Interviewer: The target is the dihydrolipoamide acyltransferase component of the branched-chain alpha-keto acid dehydrogenase complex from Propionibacteriales.

Target sequence: MSTLHTTTIGDGPARVVFLHGLFGQGKNFTAVARAISDLATSTLVDLPNHGRSPWTEDHTYPALAASVAELLRELDAPVCLVGHSMGGKVAMRTALDFPELVERLMVVDISPAVGLGSNFGPFFDALCGLDLAALSSRFEADELLRDGIPSDTVRGFLMQNLRHEMGPDGHRHWRWQMNLDVLRRELDGGIADWPVTDAIYDGPVLWVAGETSPYVREDAAPTMRALFPKYVQVTVKGAGHWVHSEQPGPFITVLRHFLTI

Starting nanobody: QVQLQESGGGVVGPGGSLRLACAFSGRTFSSFIMAWFRQTPGEERDFVAAIAWSDGSTSYGDFVEGRFTITRDNAKNTVNLQMNFLKPEDTADYYCAATEMLGIGGGYQYWGQGTQVTVSS

Computed backbone of the complex, before any changes:
Amino acid sequence: MSTLHTTTIGDGPARVVFLHGLFGQGKNFTAVARAISDLATSTLVDLPNHGRSPWTEDHTYPALAASVAELLRELDAPVCLVGHSMGGKVAMRTALDFPELVERLMVVDISPAVGLGSNFGPFFDALCGLDLAALSSRFEADELLRDGIPSDTVRGFLMQNLRHEMGPDGHRHWRWQMNLDVLRRELDGGIADWPVTDAIYDGPVLWVAGETSPYVREDAAPTMRALFPKYVQVTVKGAGHWVHSEQPGPFITVLRHFLTI
Amino acid sequence: QVQLQESGGGVVGPGGSLRLACAFSGRTFSSFIMAWFRQTPGEERDFVAAIAWSDGSTSYGDFVEGRFTITRDNAKNTVNLQMNFLKPEDTADYYCAATEMLGIGGGYQYWGQGTQVTVSS
């Protein structure tokens, strides 16, 4: 029985499962899921070590894919699996290792390649350095994190993981909802990695690249073709890495079309 | 505070080459994406090229057709655009830009003032 936290939106006949990226949560896809609710019943997943899902020690793509597969077997699989960034790598690995569970795959702005983990080291330095026991307010946390995380939008996104919750002592305490210790340890390990595989996923695959993002790498195309021989790629004009947030209209249009093929 | 300054623009004949540079200063993170955009009068800004600061991954606009190369220089804190086989339609103001990878819905957060490239017969 899967222990992953999920939220279900919509009641359409297609079954869609959304996998978020590093520091994210299933709720990051709420607006997209609502926009397709006439076509699909969507499951928004909190991946291991994120959101309300369990904390685990093994944060490798094969292990993450196995956790997702356990969930998919409890749903009316096969499903349309949609993954962004780290969640895109999890989605790819799920389709490769458990192809019978995945009817079609959408990968948003990431390549099946080593990389991206070390980008986040400084964010972990800032987050881990925050003294939660001394923290008096969310506003104070925002101020204290500004030097390490100067972008307001990035800091706001990361602070979605900061919770003020009742402890066993009857008092509220600040905590990070995500497993910073494991995720930091795995930055240059499991998260950055792409373990080699000879598997092939023969189902439909749509790669969605942001026009201004370098993360669907041209030099990864031979690997993408070898692993996913039926993939097709679209590039969304005006979008960077967060395609579904930056260009939601075009993204939703592409997703709706993908669900009907 | 992140500041971006372009240089290297100028006038060149068709088929010529130019090298644009973007010097950046202030606080930067390995999670930055650095990019070049261009704009002609009365038109929307076009994406030219991007590079991830951390691992050097690159992307190019369709019109580039292999003619331009974006590179980074960690020692000099610069991002460069080598432009070869220039055409009159490449005439534009070229802007350097930067953003954080985790920025949601923001597009590029930081912009330079631009440098003019003119390709004239």
């Amino acid at each position: 029985m899967s222990t992953l936290h999920t939220t279900t939106i919509g009641d359409g006949p297609a079954r869609v499962v959304f996998l978020h990226g590093l520091f994210g949560q299933g709720k990051n896809f709420t607006a997209v899921a609502r926009a397709i609710s006439d076509l699909a019943t969507s499951t928004l997943v909190d991946l291991p070590n994120h959101g309300r899902s369990p904390w685990t020690e093994d944060h490798t793509y094969p292990a993450l894919a196995a956790s997702v597969a356990e969930l998919l077997r409890e749903l009316d699989a096969p499903v349309c699996l949609v993954g962004h960034s780290m969640g895109g790598k999890v989605a790819m690995r799920t389709a490769l290792d458990f192809p019978e569970l995945v009817e079609r795959l959408m990968v948003v702005d990431i390549s099946p390649a080593v990389g991206l983990g070390s980008n986040f080291g400084p964010f972990f330095d800032a987050l881990c350095g925050l003294d939660l026991a001394a923290l008096s307010s969310r506003f104070e946390a925002d101020e204290l994190l500004r030097d390490g995380i100067p972008s307001d939008t990035v800091r706001g996104f990361l602070m979605q993981n900061l919770r003020h919750e009742m402890g066993p002592d009857g008092h509220r305490h600040w905590r990070w909802q995500m497993n910073l210790d494991v995720l930091r340890r795995e930055l240059d390990g499991g998260i950055a990695d792409w373990p080699v595989t000879d598997a092939i996923y023969d189902g439909p695959v749509l790669w969605v690249a942001g026009e201004t993002s370098p993360y669907v790498r041209e030099d990864a195309a031979p690997t993408m073709r070898a692993l996913f021989p039926k993939y097709v790629q679209v590039t969304v004009k005006g979008a960077g890495h967060w395609v579904h947030s930056e260009q939601p209209g075009p993204f939703i249009t592409v997703l709706r079309h993908f669900l009907t093929i | 505070q992140v500041q971006l300054q372009e240089s290297g623009g100028g006038v060149v004949g068709p088929g010529g080459s130019l090298r644009l540079a973007c010097a950046f200063s202030g606080r930067t993170f390995s999670s930055f994406i650095m990019a070049w955009f261009r704009q002609t009068p009365g038109e929307e800004r076009d994406f030219v090229a991007a590079i991830a600061w951390s691992d050097g991954s690159t992307s190019y606009g369709d019109f580039v057709e292999g003619r331009f190369t974006i590179t980074r220089d960690n020692a000099k804190n610069t991002v460069n655009l080598q432009m070869n086989f220039l055409k009159p339609e490449d005439t534009a103001d070229y802007y350097c830009a930067a953003t954080e990878m985790l920025g949601i819905g923001g597009g590029y957060q930081y912009w330079g003032q631009g440098t003019q490239v003119t390709v004239s017969s």

Designer: Every structure and outcome here is a computed prediction, not a measurement.

Interviewer: Numbering each chain sequentially, should the binder's M to I at position 101, in CDR3, go into affinity maturation?

Designer: Yes; it is predicted to boost binding and becomes the running best. Isoleucine keeps methionine's contacts with target F120, Y215 and H241, adds L116 and N119, and hydrogen bonds through its backbone to W242. Its branched, less flexible side chain may fit this aromatic patch better, although binder Y108 loses its packing against target T212.

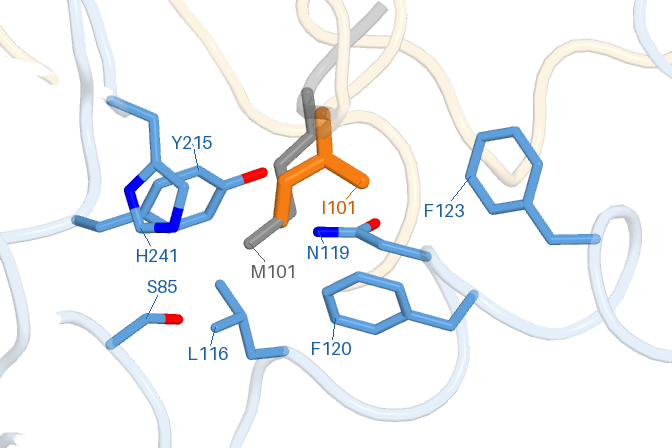
M to I at position 101 near target L116, N119, F120, Y215 and H241, with the old side chain gray, the new one orange and target residues blue. Only one of the repeated predictions is pictured each time, with dashes for its possible hydrogen bonds; the discussion ignores those that don't recur across predictions.

Interviewer: Where does Y to W at position 108, in CDR3, stand relative to the running best?

Designer: Behind it in predicted binding. Tyrosine hydrogen bonds to the backbone of target T212, whereas with tryptophan the binder cannot be placed reliably. The larger ring, lacking a hydroxyl, may be unable to reproduce that bond.

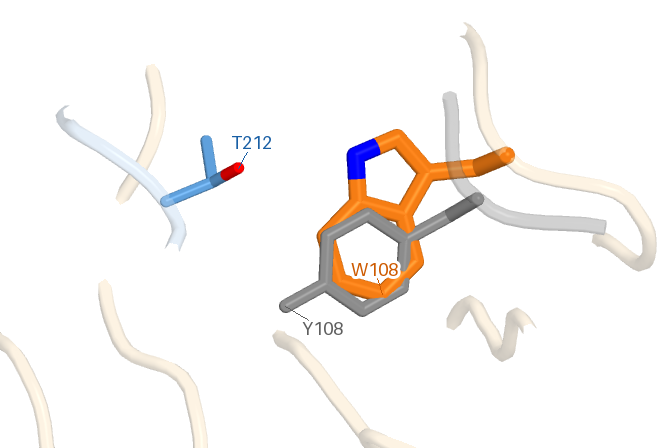
Y to W at position 108 beside target T212.

Interviewer: How do S to T at position 54 in CDR2, plus I to T at 104 and G to S at 105 in CDR3, alter recognition?

Designer: Predicted recognition worsens. Position 54 keeps its hydrogen bond to target N119 but leaves S118, and 105 stays peripheral. Threonine at 104 retains target W242 but loses F157, while binder R27 loses its bond to the backbone of target D147. A smaller, more polar residue at 104 may cover the aromatic pair poorly, but its effect is not isolated.

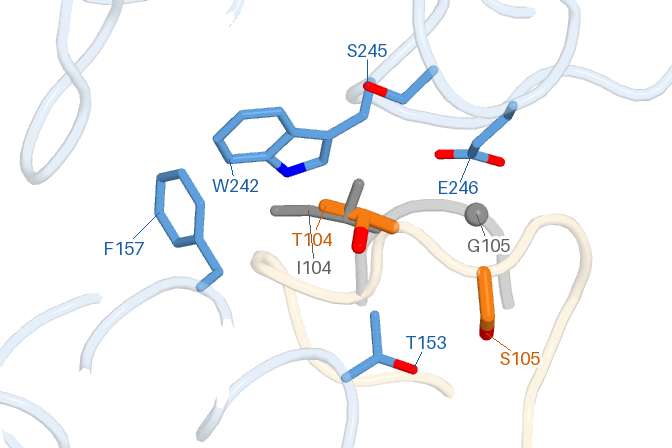
I to T at position 104 and G to S at 105 near target T153, F157 and W242.

Interviewer: Up, down or flat: how does binding move with S to T at position 31 in CDR1, plus E to D at 100 and Q to E at 109 in CDR3?

Designer: Up, by prediction, and all three carry forward. Position 31 keeps target P122 but leaves F123, 100 moves from F123 to V154, and 109 still hydrogen bonds to S151. Binder D55 gains a salt bridge to target R217. Binder I101 leaves target H241 and switches its backbone bond from W242 to Y215, while binder L102 bonds to W242 and binder A52 leaves Y215. The gain may reflect this wider resettling, with no single substitution clearly responsible.

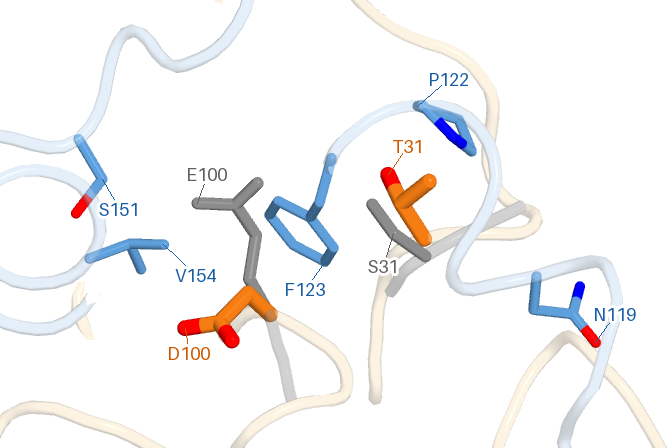
S to T at position 31 and E to D at 100 near target P122, F123 and V154.

Interviewer: Is the candidate with T to I at position 28 in CDR1 and I to P at 104 a stronger binder or a weaker one?

Designer: A stronger one, as modelled, and the new running best. Neither residue at 28 makes lasting contact. Proline keeps target F157 and W242 while giving up T153 and V154. Binder F29 now meets target F123, and binder S30 bonds to the backbone of target N119, though binder T31 loses target P122, and I101 loses target F120 and its bond to Y215. Proline may stiffen CDR3 in a useful shape, but the two substitutions cannot be separated.

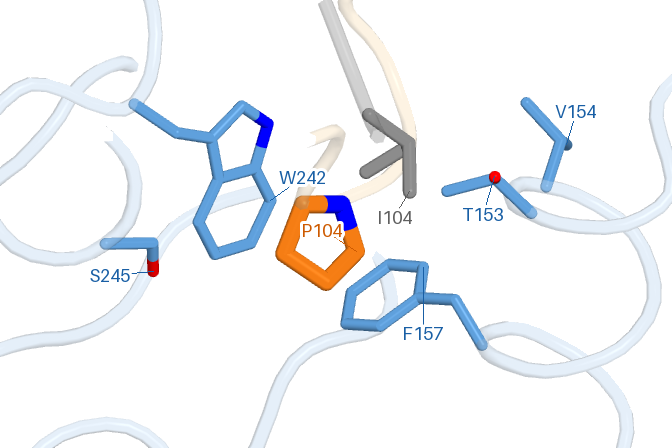
I to P at position 104 near target T153, V154, F157 and W242.

Interviewer: Rate Y to M at position 108 as a modification.

Designer: Very harmful to predicted binding. Tyrosine rests against target T212 and bonds to its backbone; with methionine, no dependable arrangement emerges. A flexible, nonpolar chain probably replaces neither ring nor hydroxyl.

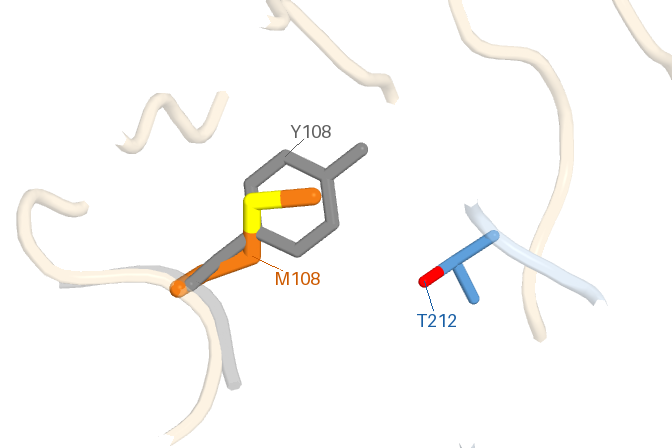
Y to M at position 108, overlaid on the running best's pose beside target T212.

Interviewer: Should G to E at position 106, Y to F at 108 and E to Q at 109, all in CDR3, go forward?

Designer: No; they are predicted to undermine binding severely. In the running best, G106 grazes target E246, while Y108 and E109 bond to target T212 and S151. The candidate's placement is too uncertain to read new contacts. Repulsion from target E246 and the missing hydroxyl are plausible causes; glutamine at 109 seems less suspect, since it bonds to S151 in earlier designs.

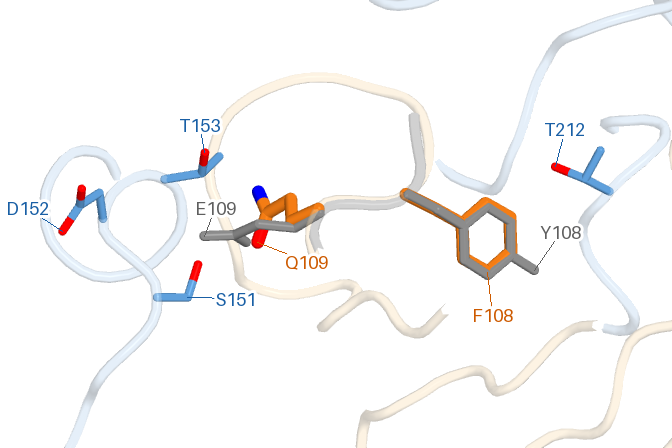
Y to F at position 108 and E to Q at 109, overlaid on the running best's pose near target S151 and T212.

Interviewer: Where does S to P at position 54 with Y to F at 108 stand?

Designer: Behind the running best, by prediction. Position 54 loses its faint contact with target L116, and phenylalanine only brushes target T212, without the hydrogen bond. The binder shifts: its I28 and T31 reach target P122, but its F29 leaves P122, F123 and P150. This fits a role for the hydroxyl, though proline may contribute.

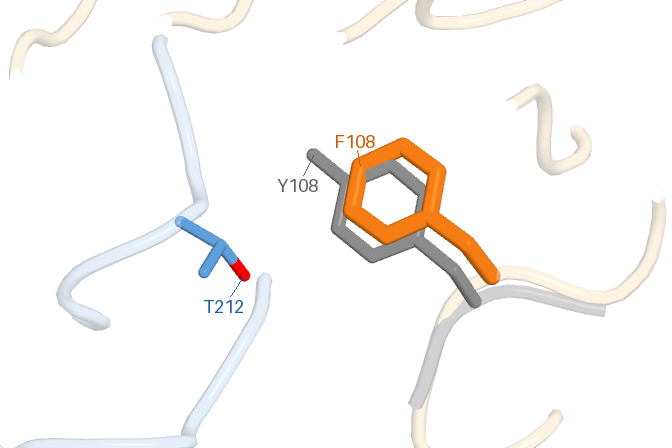
Y to F at position 108 beside target T212.

Interviewer: How do S to G at position 30 in CDR1, S to D at 59 in CDR2 and I to T at 101 alter recognition?

Designer: Modelled recognition worsens sharply, leaving no trustworthy pose. The original serines bond to the backbones of target N119 and E211, and isoleucine lies against target Y215 and H241. Glycine removes a hydroxyl, aspartate may repel E211, and threonine offers less nonpolar surface. Any of these could matter.

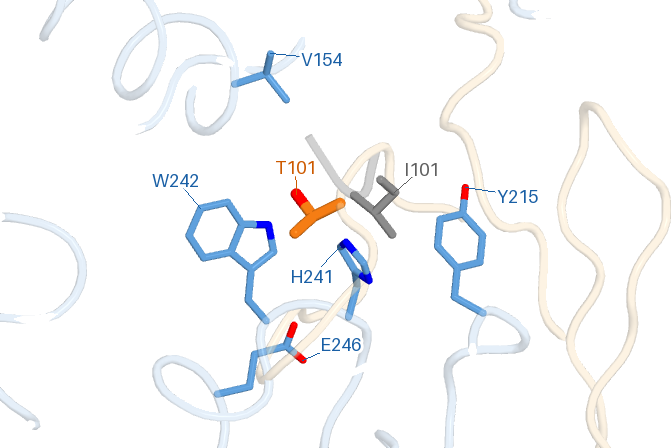
I to T at position 101, overlaid on the running best's pose near target Y215, H241 and W242.

Interviewer: Up, down or flat for R to D at position 27 in CDR1, with G to Y at 105 and Y to R at 110 in CDR3?

Designer: Far down in predicted binding. Position 27 loses glancing contacts with target D147 and G148, as does 110 with P150 and S151, while 105 still only skims T153. Binder E109 gains a bond to target T153, but binder D55, L102 and G103 lose their links to target R217, L158 and W242, respectively. The damage may therefore be indirect.

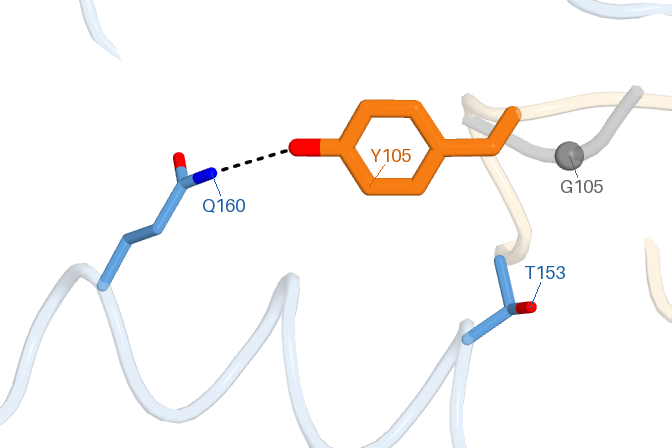
G to Y at position 105 near target T153 and Q160.

Interviewer: Stronger or weaker with S to D at position 30, S to M at 59 and E to G at 109?

Designer: Much weaker, as computed. Aspartate still touches target N119 and methionine lies against target S213 and P214, but both serines' hydrogen bonds disappear. Glycine also gives up the bond to target S151. Packing apparently cannot compensate for these combined polar losses.

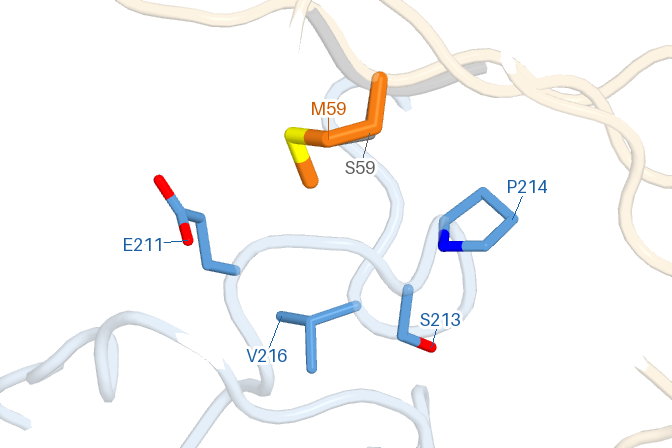
S to M at position 59 near target E211, S213 and P214.

Interviewer: Rate S to F at position 30 with I to D at 51, in CDR2.

Designer: Very harmful, the prediction suggests, with no reliable docking. Phenylalanine cannot make serine's side-chain bond to target N119. Binder I51 hardly reaches target P214, but this position usually faces a nanobody's core, so a charge there might disturb the fold.

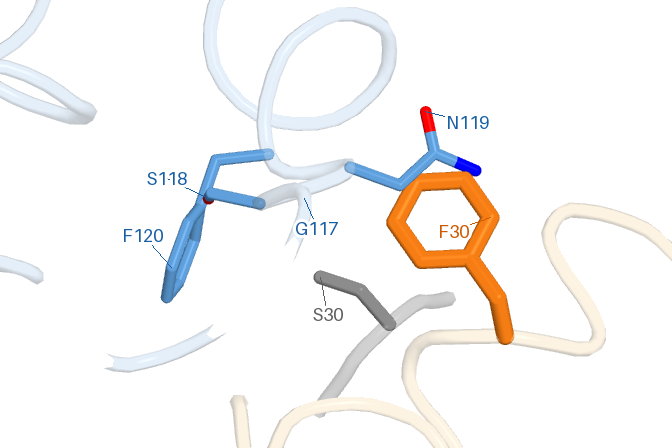
S to F at position 30, overlaid on the running best's pose near target S118, N119 and F120.

Interviewer: Should Y to K at position 108 go forward?

Designer: No; expected binding falls steeply, and the binder's placement becomes uncertain. Lysine can donate hydrogen bonds, so tyrosine's fit against target T212 probably depends on a ring holding the donor in place.

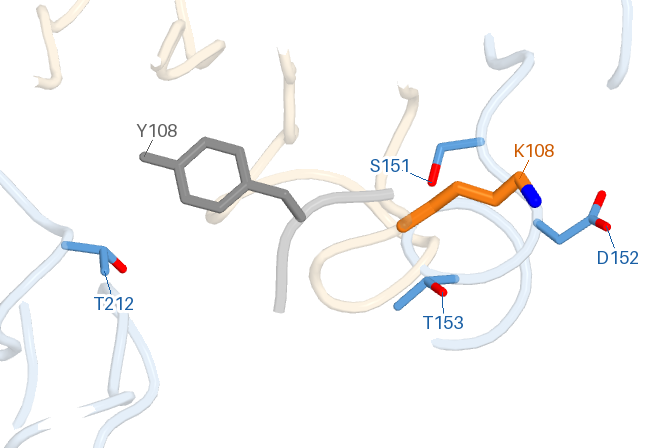
Y to K at position 108, overlaid on the running best's pose near target D152 and T212.

Interviewer: Where do T to L at position 31 and I to D at 33, both in CDR1, leave the binder?

Designer: Far behind the running best in predicted binding, without a convincing pose. Beforehand, T31 contacts target F120, and I33 covers target P214 and Y215. Burying a charge against those rings is probably costly, though leucine's bulk could also interfere.

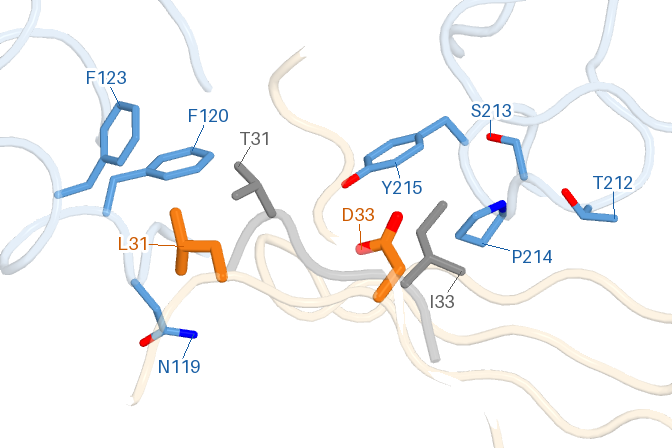
I to D at position 33 and T to L at 31, overlaid on the running best's pose near target F120, P214 and Y215.

Interviewer: Which design is best overall?

Designer: The one combining T to I at position 28, S to T at 31, E to D at 100, M to I at 101, I to P at 104 and Q to E at 109. It is predicted to bind far better than the start, with a confidently modelled interface.

Its sequence: QVQLQESGGGVVGPGGSLRLACAFSGRIFSTFIMAWFRQTPGEERDFVAAIAWSDGSTSYGDFVEGRFTITRDNAKNTVNLQMNFLKPEDTADYYCAATDILGPGGGYEYWGQGTQVTVSS

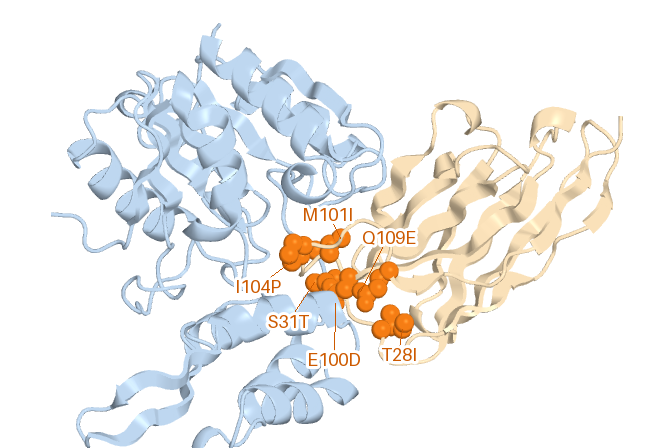
The final complex, with the target pale blue, the binder pale orange and side chains that differ from the start as orange spheres.

Interviewer: What does this target want from a binder?

Designer: The predictions favor nonpolar side chains in the middle of CDR3: I101 against target Y215 and H241, L102 against F23, F123, V154 and L158, and P104 against F157 and W242. Binder F29 and I33 extend the packing over target P122 and P214, respectively, while framework F37 and F47 meet target T212.

Around these, they favor well-placed polar groups: serines at 30 and 59 for the backbones of target N119 and E211, aspartate at 55 for R217, and a hydrogen-bonding residue at 109 for S151. The clearest preference is tyrosine at 108, where tryptophan, methionine and lysine each fare worse alone. More tentatively, because those substitutions come in groups, the predictions argue against aspartate at 33, 51 or 59, threonine at 101 or 104, and giving up the serine at 30.